User: How does a binder cover a surface where exposed valines, isoleucines and prolines lie among charged side chains? That is the problem at this site on a Fur family transcriptional regulator from Bacteroidales.

Target: MKHIMLSDKIDIPKYLNDYGIRPTVVRIIVFRAIYELHDTFSLTDLENTLDSVDKSTLFRTLSLFAQHHLIHRIEDGSGATKYGLCRNDHVCRVDELHCHFYCESCRKTYCLDHTYVPIVHYPKGFELHSADYLLKGLCPDCRNRRHD

Starting binder: SRVMRKLELLAEGKLPEEELDYIIFDFAQEKKMSKEEYNELVDKHYDKLLEAQKEYYRRKNTKKAAELFREVVEAA

Structure prediction before any mutation:
Amino acid sequence: MKHIMLSDKIDIPKYLNDYGIRPTVVRIIVFRAIYELHDTFSLTDLENTLDSVDKSTLFRTLSLFAQHHLIHRIEDGSGATKYGLCRNDHVCRVDELHCHFYCESCRKTYCLDHTYVPIVHYPKGFELHSADYLLKGLCPDCRNRRHD
Amino acid sequence: SRVMRKLELLAEGKLPEEELDYIIFDFAQEKKMSKEEYNELVDKHYDKLLEAQKEYYRRKNTKKAAELFREVVEAA
């Protein structure tokens, strides 16, 4: 409940402009829906929330947002690409890598905002563009619901 | 104006799909709205803009979609 009542009202057109995205109506509609979800989401999640925007338009909009680092893609092994909002008012960069937790029971993927992945040493000559640290198991709700 | 021409083409089912999303943005640019004024326009008419998108994409009713976008433009 308190997470849906975040104190900061966001200036969506300014936010999109800061990421190099022209703030057209569809982009504002889609971004507002993403922002209000507050969690990771799939294309289907958005499609179920936004009956005013067709699937191909949603896909192109999400692709544009990912290209401009407004959101990031999460491959959690579920078979569907999920996305997460980059909420720190800056570009998702390699030094701000996120830890994700996939719950094997409810199939939700969580962004662990306070868990940073360490910078991993790798051979000279490689150019690192991204890294994703994926944890799998039971989320607190599913762990607590389990009888043992 | 250029926006009114786009609205006429939309009503006739002749507006290219890629132009649909720019109608309100282009109008705001023509009127030299500040970012705050544009956000207020979109917020004030948010439900109408959602319905215009639904009329276009789900109901294939370009005349109604054009009417709804025109109402936003004329209310500003």

Advisor: It has to bury nonpolar groups while leaving the charges with partners or with water. This 76-residue minibinder meets the site with its second and third helices. All structures and binding changes described here are computed predictions, not measurements.

User: The first round puts glutamate in place of Tyr46 and asparagine in place of Lys54, both on the binder's third helix. What happens?

Advisor: Predicted binding is greatly improved, and this becomes the current lead. Tyr46 rests against target Ile29 and Arg32; glutamate keeps the Ile29 contact and pairs its negative charge with Arg32. Position 54 trades a salt bridge to target Asp51 for a hydrogen bond to the backbone of target Ser52. Either mutation could contribute.

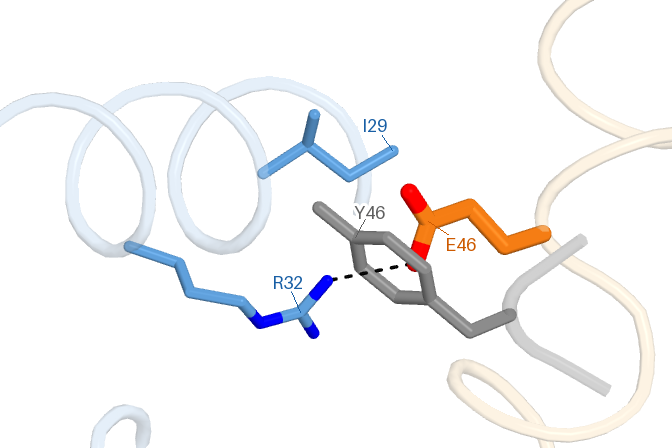
Glutamate (orange) in place of binder Tyr46 (gray), with target Ile29 and Arg32 in blue. Throughout, dashed lines are the polar contacts of just the one model drawn; the discussion ignores those that don't recur across predictions.

User: What about tyrosine back in place of Glu46, keeping Asn54?

Advisor: That is expected to hurt badly. The ring touches target Arg32, but the salt bridge, the contact with target Ile29 and the hydrogen bond from binder Asn54 all disappear. In this background, charge pairing seems valuable, and Glu46 stays.

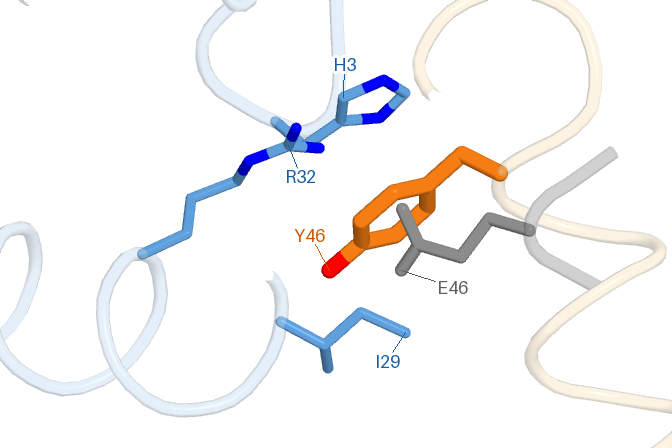
Tyrosine in place of binder Glu46, near target Ile29 and Arg32.

User: And leucine in place of Gln53, further along that helix?

Advisor: The predicted effect is strongly negative. Both side chains lie against target Val26, which should suit leucine. Binder Asn54 loses its hydrogen bond, yet binder Asp21 and Tyr38 gain contacts, so the size of the drop is unexplained.

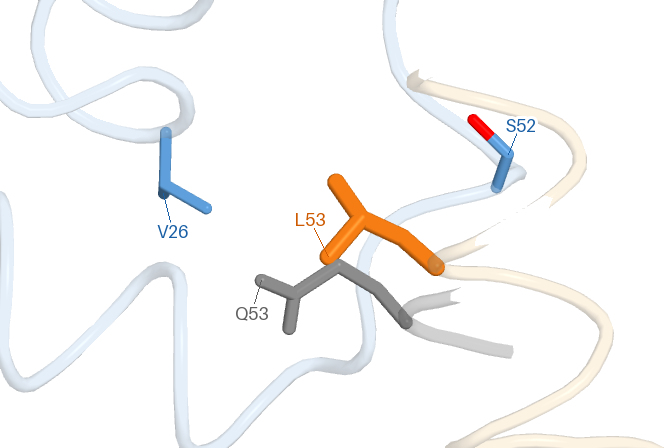
Leucine in place of binder Gln53, beside target Val26 and Ser52.

User: How about aspartate in place of Phe25, glutamate in place of Asp43 and asparagine in place of Tyr57?

Advisor: Predicted binding is sharply reduced, and the binder cannot be placed reliably. In the current lead, Phe25 on the second helix covers target Arg22, Pro23 and Thr24, Asp43 pairs with target Arg32, and Tyr57 meets target Asp54. Removing two aromatic rings may cost packing, but no single mutation can be blamed.

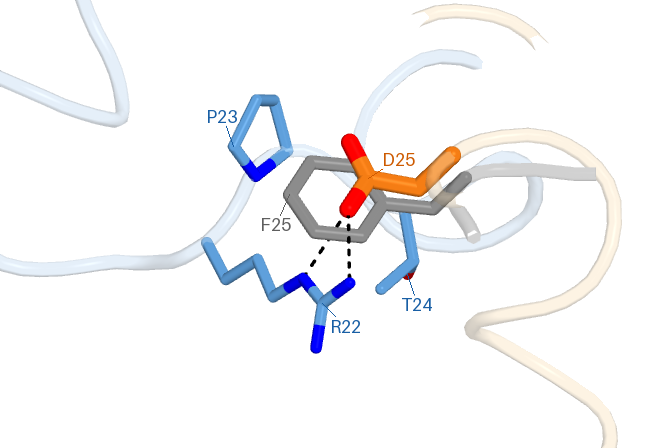
Aspartate in place of binder Phe25, with target Arg22, Pro23 and Thr24.

User: Suppose glutamate goes in place of both Asp21 and Asp43?

Advisor: The pair is predicted to destabilize the complex. On the second helix, Glu21 keeps aspartate's hydrogen bond to target Thr24 but loses its hold on target Val26. Glu43 only grazes target Arg32, where aspartate makes a salt bridge. The charges are the same, so the extra length probably fits poorly.

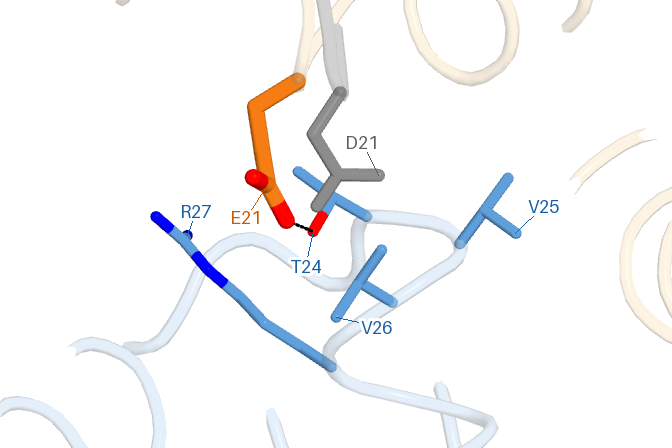
Glutamate in place of binder Asp21, alongside target Thr24 through Arg27.

User: What comes of tyrosine in place of Glu46, threonine in place of Asn54 and histidine in place of Tyr57?

Advisor: Together they are expected to hurt a great deal. His57 adds a hydrogen bond to target Asp54 and touches more of that loop than tyrosine does. However, Tyr46 forfeits the salt bridge to target Arg32, and Thr54 scarcely reaches target Ser52. Those losses may outweigh the gain.

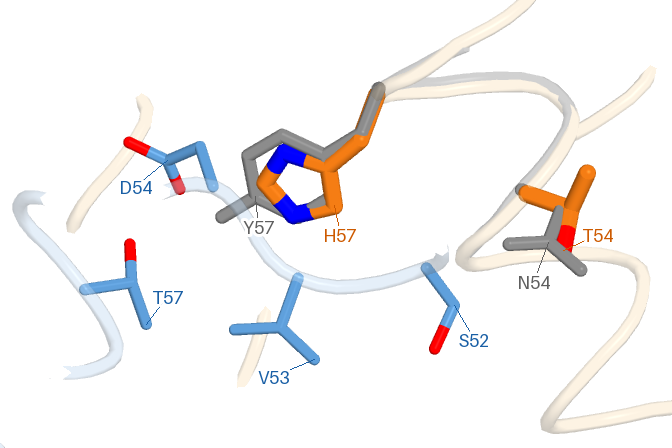
Histidine in place of binder Tyr57 and threonine in place of Asn54, with the old binder overlaid on the new pose near target Ser52, Val53 and Asp54.

User: And methionine in place of Tyr22, isoleucine in place of Val42 and tryptophan in place of Arg58?

Advisor: The predicted effect is large and negative, with no trustworthy bound arrangement. In the current lead, Tyr22 hydrogen bonds to target Arg27, Val42 touches target Val25, and Arg58 bonds to the backbone of target Asp51. Lost polar contacts and added bulk are both possible causes.

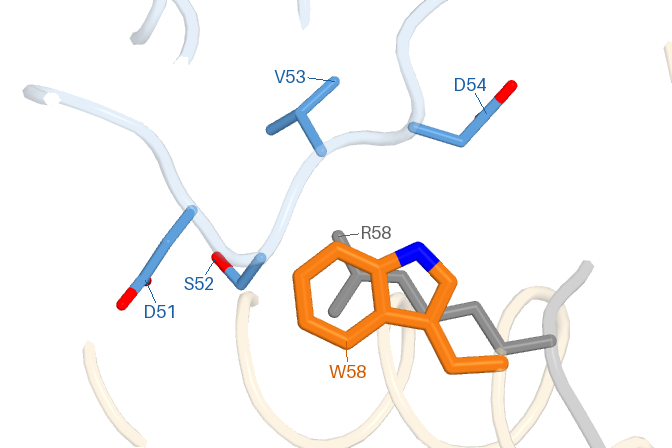
Tryptophan in place of binder Arg58, by the target loop from Asp51 to Asp54.

User: What about tyrosine in place of Glu46, with leucine in place of both Gln53 and Tyr56?

Advisor: Predicted binding is improved, and all three mutations join Asn54 in the current lead. Tyr46 lies against target Ile29 and Arg32 without the salt bridge, and Leu53 keeps the contact with target Val26. Neither residue at binder position 56 touches the target consistently. Elsewhere, binder Lys35 gains contacts with target Pro13, Lys14 and Asn17, while binder Glu17 loses its salt bridge to target Arg60.

Tyr46 and Leu53 are each strongly unfavorable alone in the predictions, so context matters. The combination may reseat the helix, but Leu56 is never tested separately and cannot take the credit.

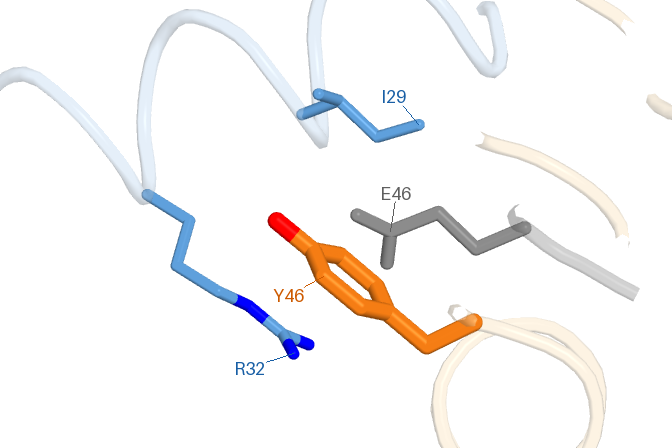
Tyrosine in place of binder Glu46, shown with target Ile29 and Arg32.

User: What does threonine in place of Lys35 do?

Advisor: It is predicted to stabilize the complex, and is carried forward. Early in the third helix, threonine keeps the contacts with target Pro13 and Lys14, gives up Asn17 and adds a hydrogen bond to target Asp11. Its short, hydroxyl-bearing side chain plausibly suits this spot, and removing a positive charge beside target Lys14 may also help.

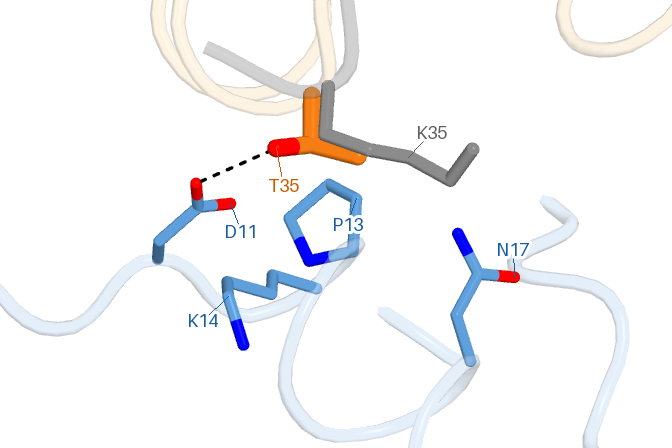
Threonine in place of binder Lys35, among target Asp11, Pro13, Lys14 and Asn17.

User: How does the round with isoleucine in place of Tyr38 and leucine in place of Arg58 go?

Advisor: Predicted binding is reduced. Tyr38 touches target Pro13, Pro23 and Ile28 and hydrogen bonds to the Pro23 backbone; isoleucine retains only Pro13. Leu58 still meets target Asp54, but its side chain cannot bond to the Asp51 backbone. Both mutations sacrifice reach and a hydrogen bond donor, which probably matters.

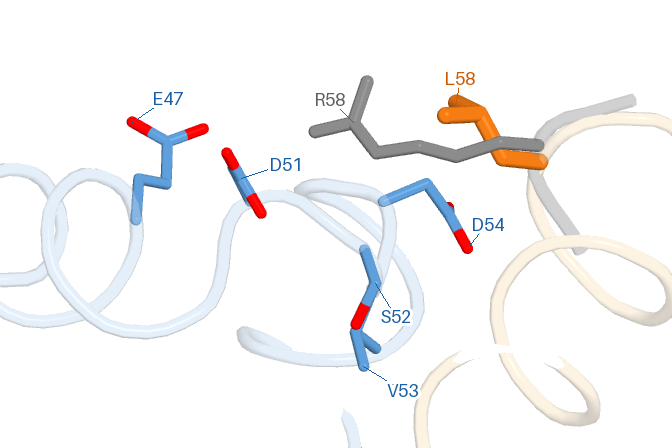
Leucine in place of binder Arg58, near target Asp51, Ser52 and Asp54.

User: And leucine in place of Ile24, with tryptophan in place of Leu53?

Advisor: This is expected to hurt. Leu24 touches target Val25 as isoleucine does, while Trp53 keeps target Val26 and also reaches target Val53. The contacts offer no clear reason for the decline.

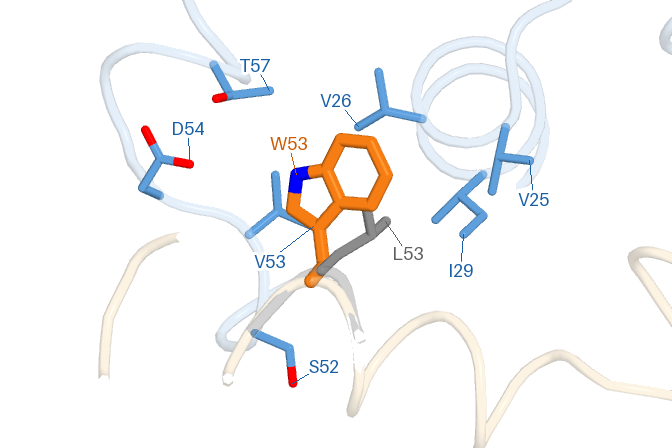
Tryptophan in place of binder Leu53, with target Val25, Val26 and Val53.

User: What of tryptophan in place of Ile24, aspartate in place of Thr35 and asparagine in place of Tyr57?

Advisor: They are predicted to destabilize the complex severely, leaving its geometry uncertain. Tryptophan may crowd target Val25, and aspartate may repel target Asp11, threonine's hydrogen bond partner. Binder Tyr57 only brushes the target in the current lead. The three effects cannot be separated.

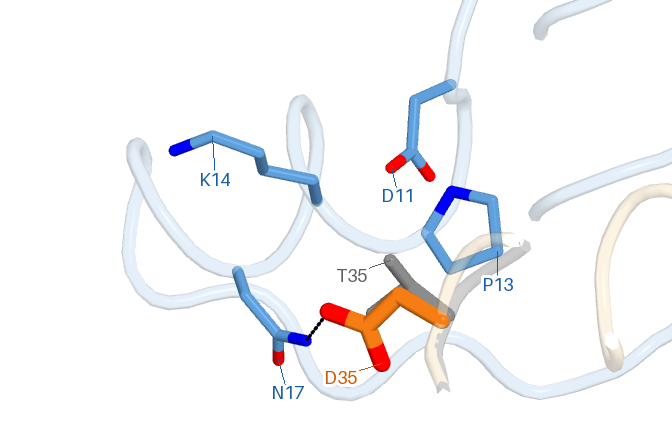
Aspartate in place of binder Thr35, near target Asp11, Pro13 and Lys14.

User: What happens with just isoleucine in place of Asp21?

Advisor: Predicted binding is essentially unchanged, so Asp21 stays. Aspartate hydrogen bonds to target Thr24 and the Val26 backbone, whereas isoleucine makes only glancing contact with target Thr24 and Val25. Perhaps those bonds do little more than repay the cost of stripping water from a carboxylate.

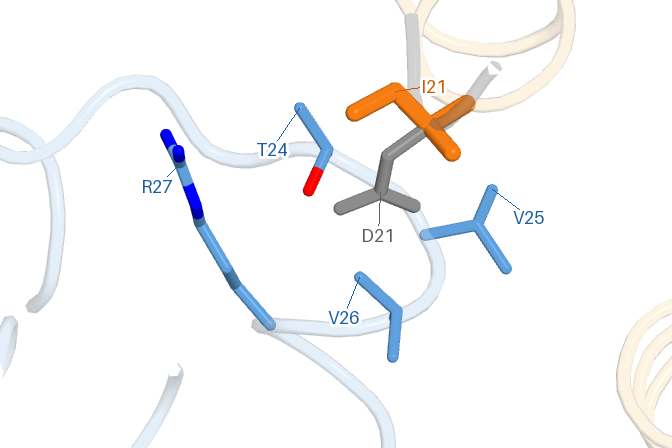
Isoleucine in place of binder Asp21, beside target Thr24, Val25 and Val26.

User: And asparagine in place of Phe25, aspartate in place of Glu36 and phenylalanine in place of Tyr46?

Advisor: Predicted binding is greatly reduced. Asn25 hydrogen bonds to target Arg22 but loses the ring's packing against Arg22 and Pro23. Asp36 pairs with target Lys9, yet brings its charge near target Asp11, to which Glu36 makes a backbone hydrogen bond. Phe46 keeps tyrosine's partners, and binder Asp21 loses its hydrogen bonds. Lost packing and charge repulsion are plausible causes.

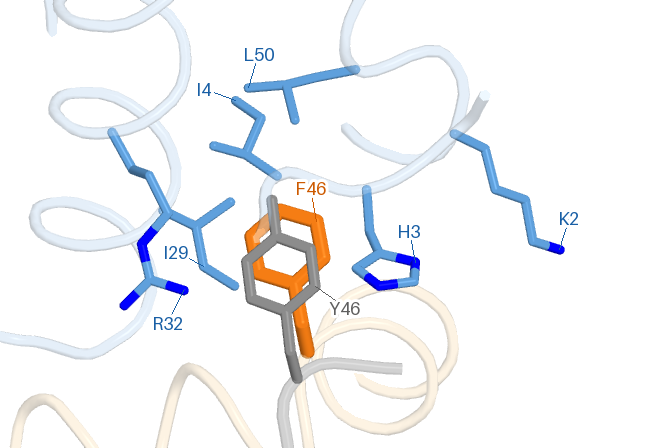
Phenylalanine in place of binder Tyr46, with target Ile29 and Arg32.

User: How about glutamine in place of Asp21?

Advisor: The predicted effect is about neutral, and the current lead stands. Glutamine preserves the hydrogen bond to target Thr24 but lets go of target Val26. Like isoleucine, it suggests that this position does not need a negative charge.

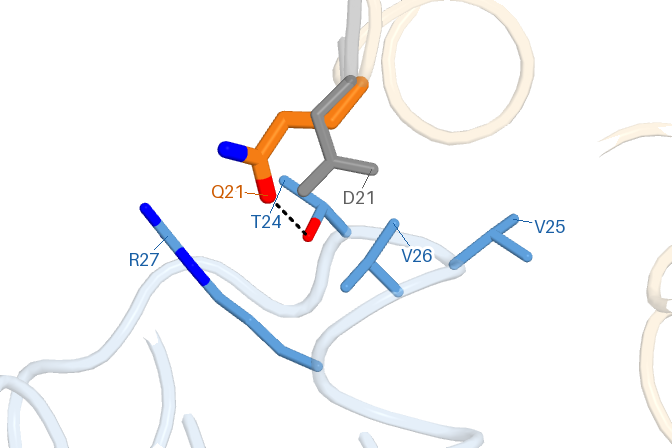
Glutamine in place of binder Asp21, alongside target Thr24 through Arg27.

User: And isoleucine in place of both Tyr38 and Val42, with phenylalanine in place of Leu53?

Advisor: That combination is expected to hurt severely, and no dependable placement emerges. In the current lead, Tyr38 and Val42 both touch target Ile28, and Leu53 meets target Val26. Reshaping all three may spoil the fit of the helix, besides removing tyrosine's hydrogen bond.

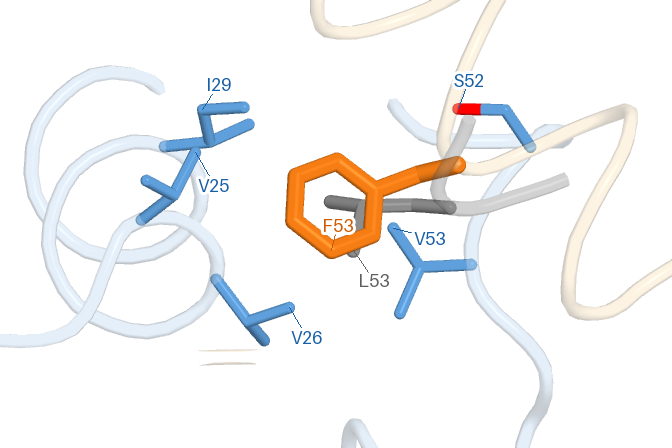
Phenylalanine in place of binder Leu53, near target Val25, Val26 and Ile29.

User: Which design comes out best, and what does this target want?

Advisor: The best has threonine in place of Lys35, leucine in place of Gln53 and Tyr56, and asparagine in place of Lys54. Its predicted binding is greatly improved over the start, and its interface is modelled with confidence.

Its sequence is: SRVMRKLELLAEGKLPEEELDYIIFDFAQEKKMSTEEYNELVDKHYDKLLEALNELYRRKNTKKAAELFREVVEAA

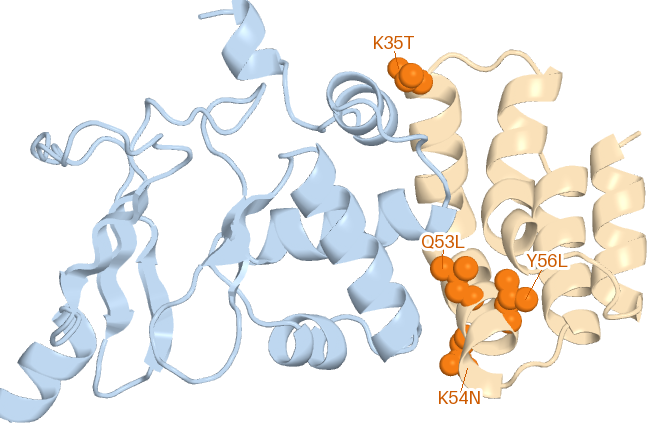
The whole complex, with the target pale blue, the binder pale orange and side chains that differ from the start as orange spheres.

The predictions favor a nonpolar center, with binder Ile24, Val42, Leu49, Leu50 and Leu53 covering target Val25, Val26, Ile28 and Ile29. They also favor aromatic rings at binder positions 25 and 38, against target Pro23, although those are only ever replaced alongside other mutations. Binder positions 46 and 53 depend on context: glutamate and glutamine are preferred to either single replacement, while tyrosine and leucine do well together with Leu56.

Around the rim, the favored design matches polar groups: binder Thr35 with target Asp11, binder Asp43 with target Lys9 and Arg32, and binder Arg58 with the backbone of target Asp51. Of these, only Thr35 has support from a single mutation. Binder position 21 tolerates glutamine or isoleucine. The predictions disfavor combinations that strip away the rings at 25 or 38, enlarge the central side chains, remove hydrogen bonds to the backbone of the target's loops or put aspartate close to target Asp11.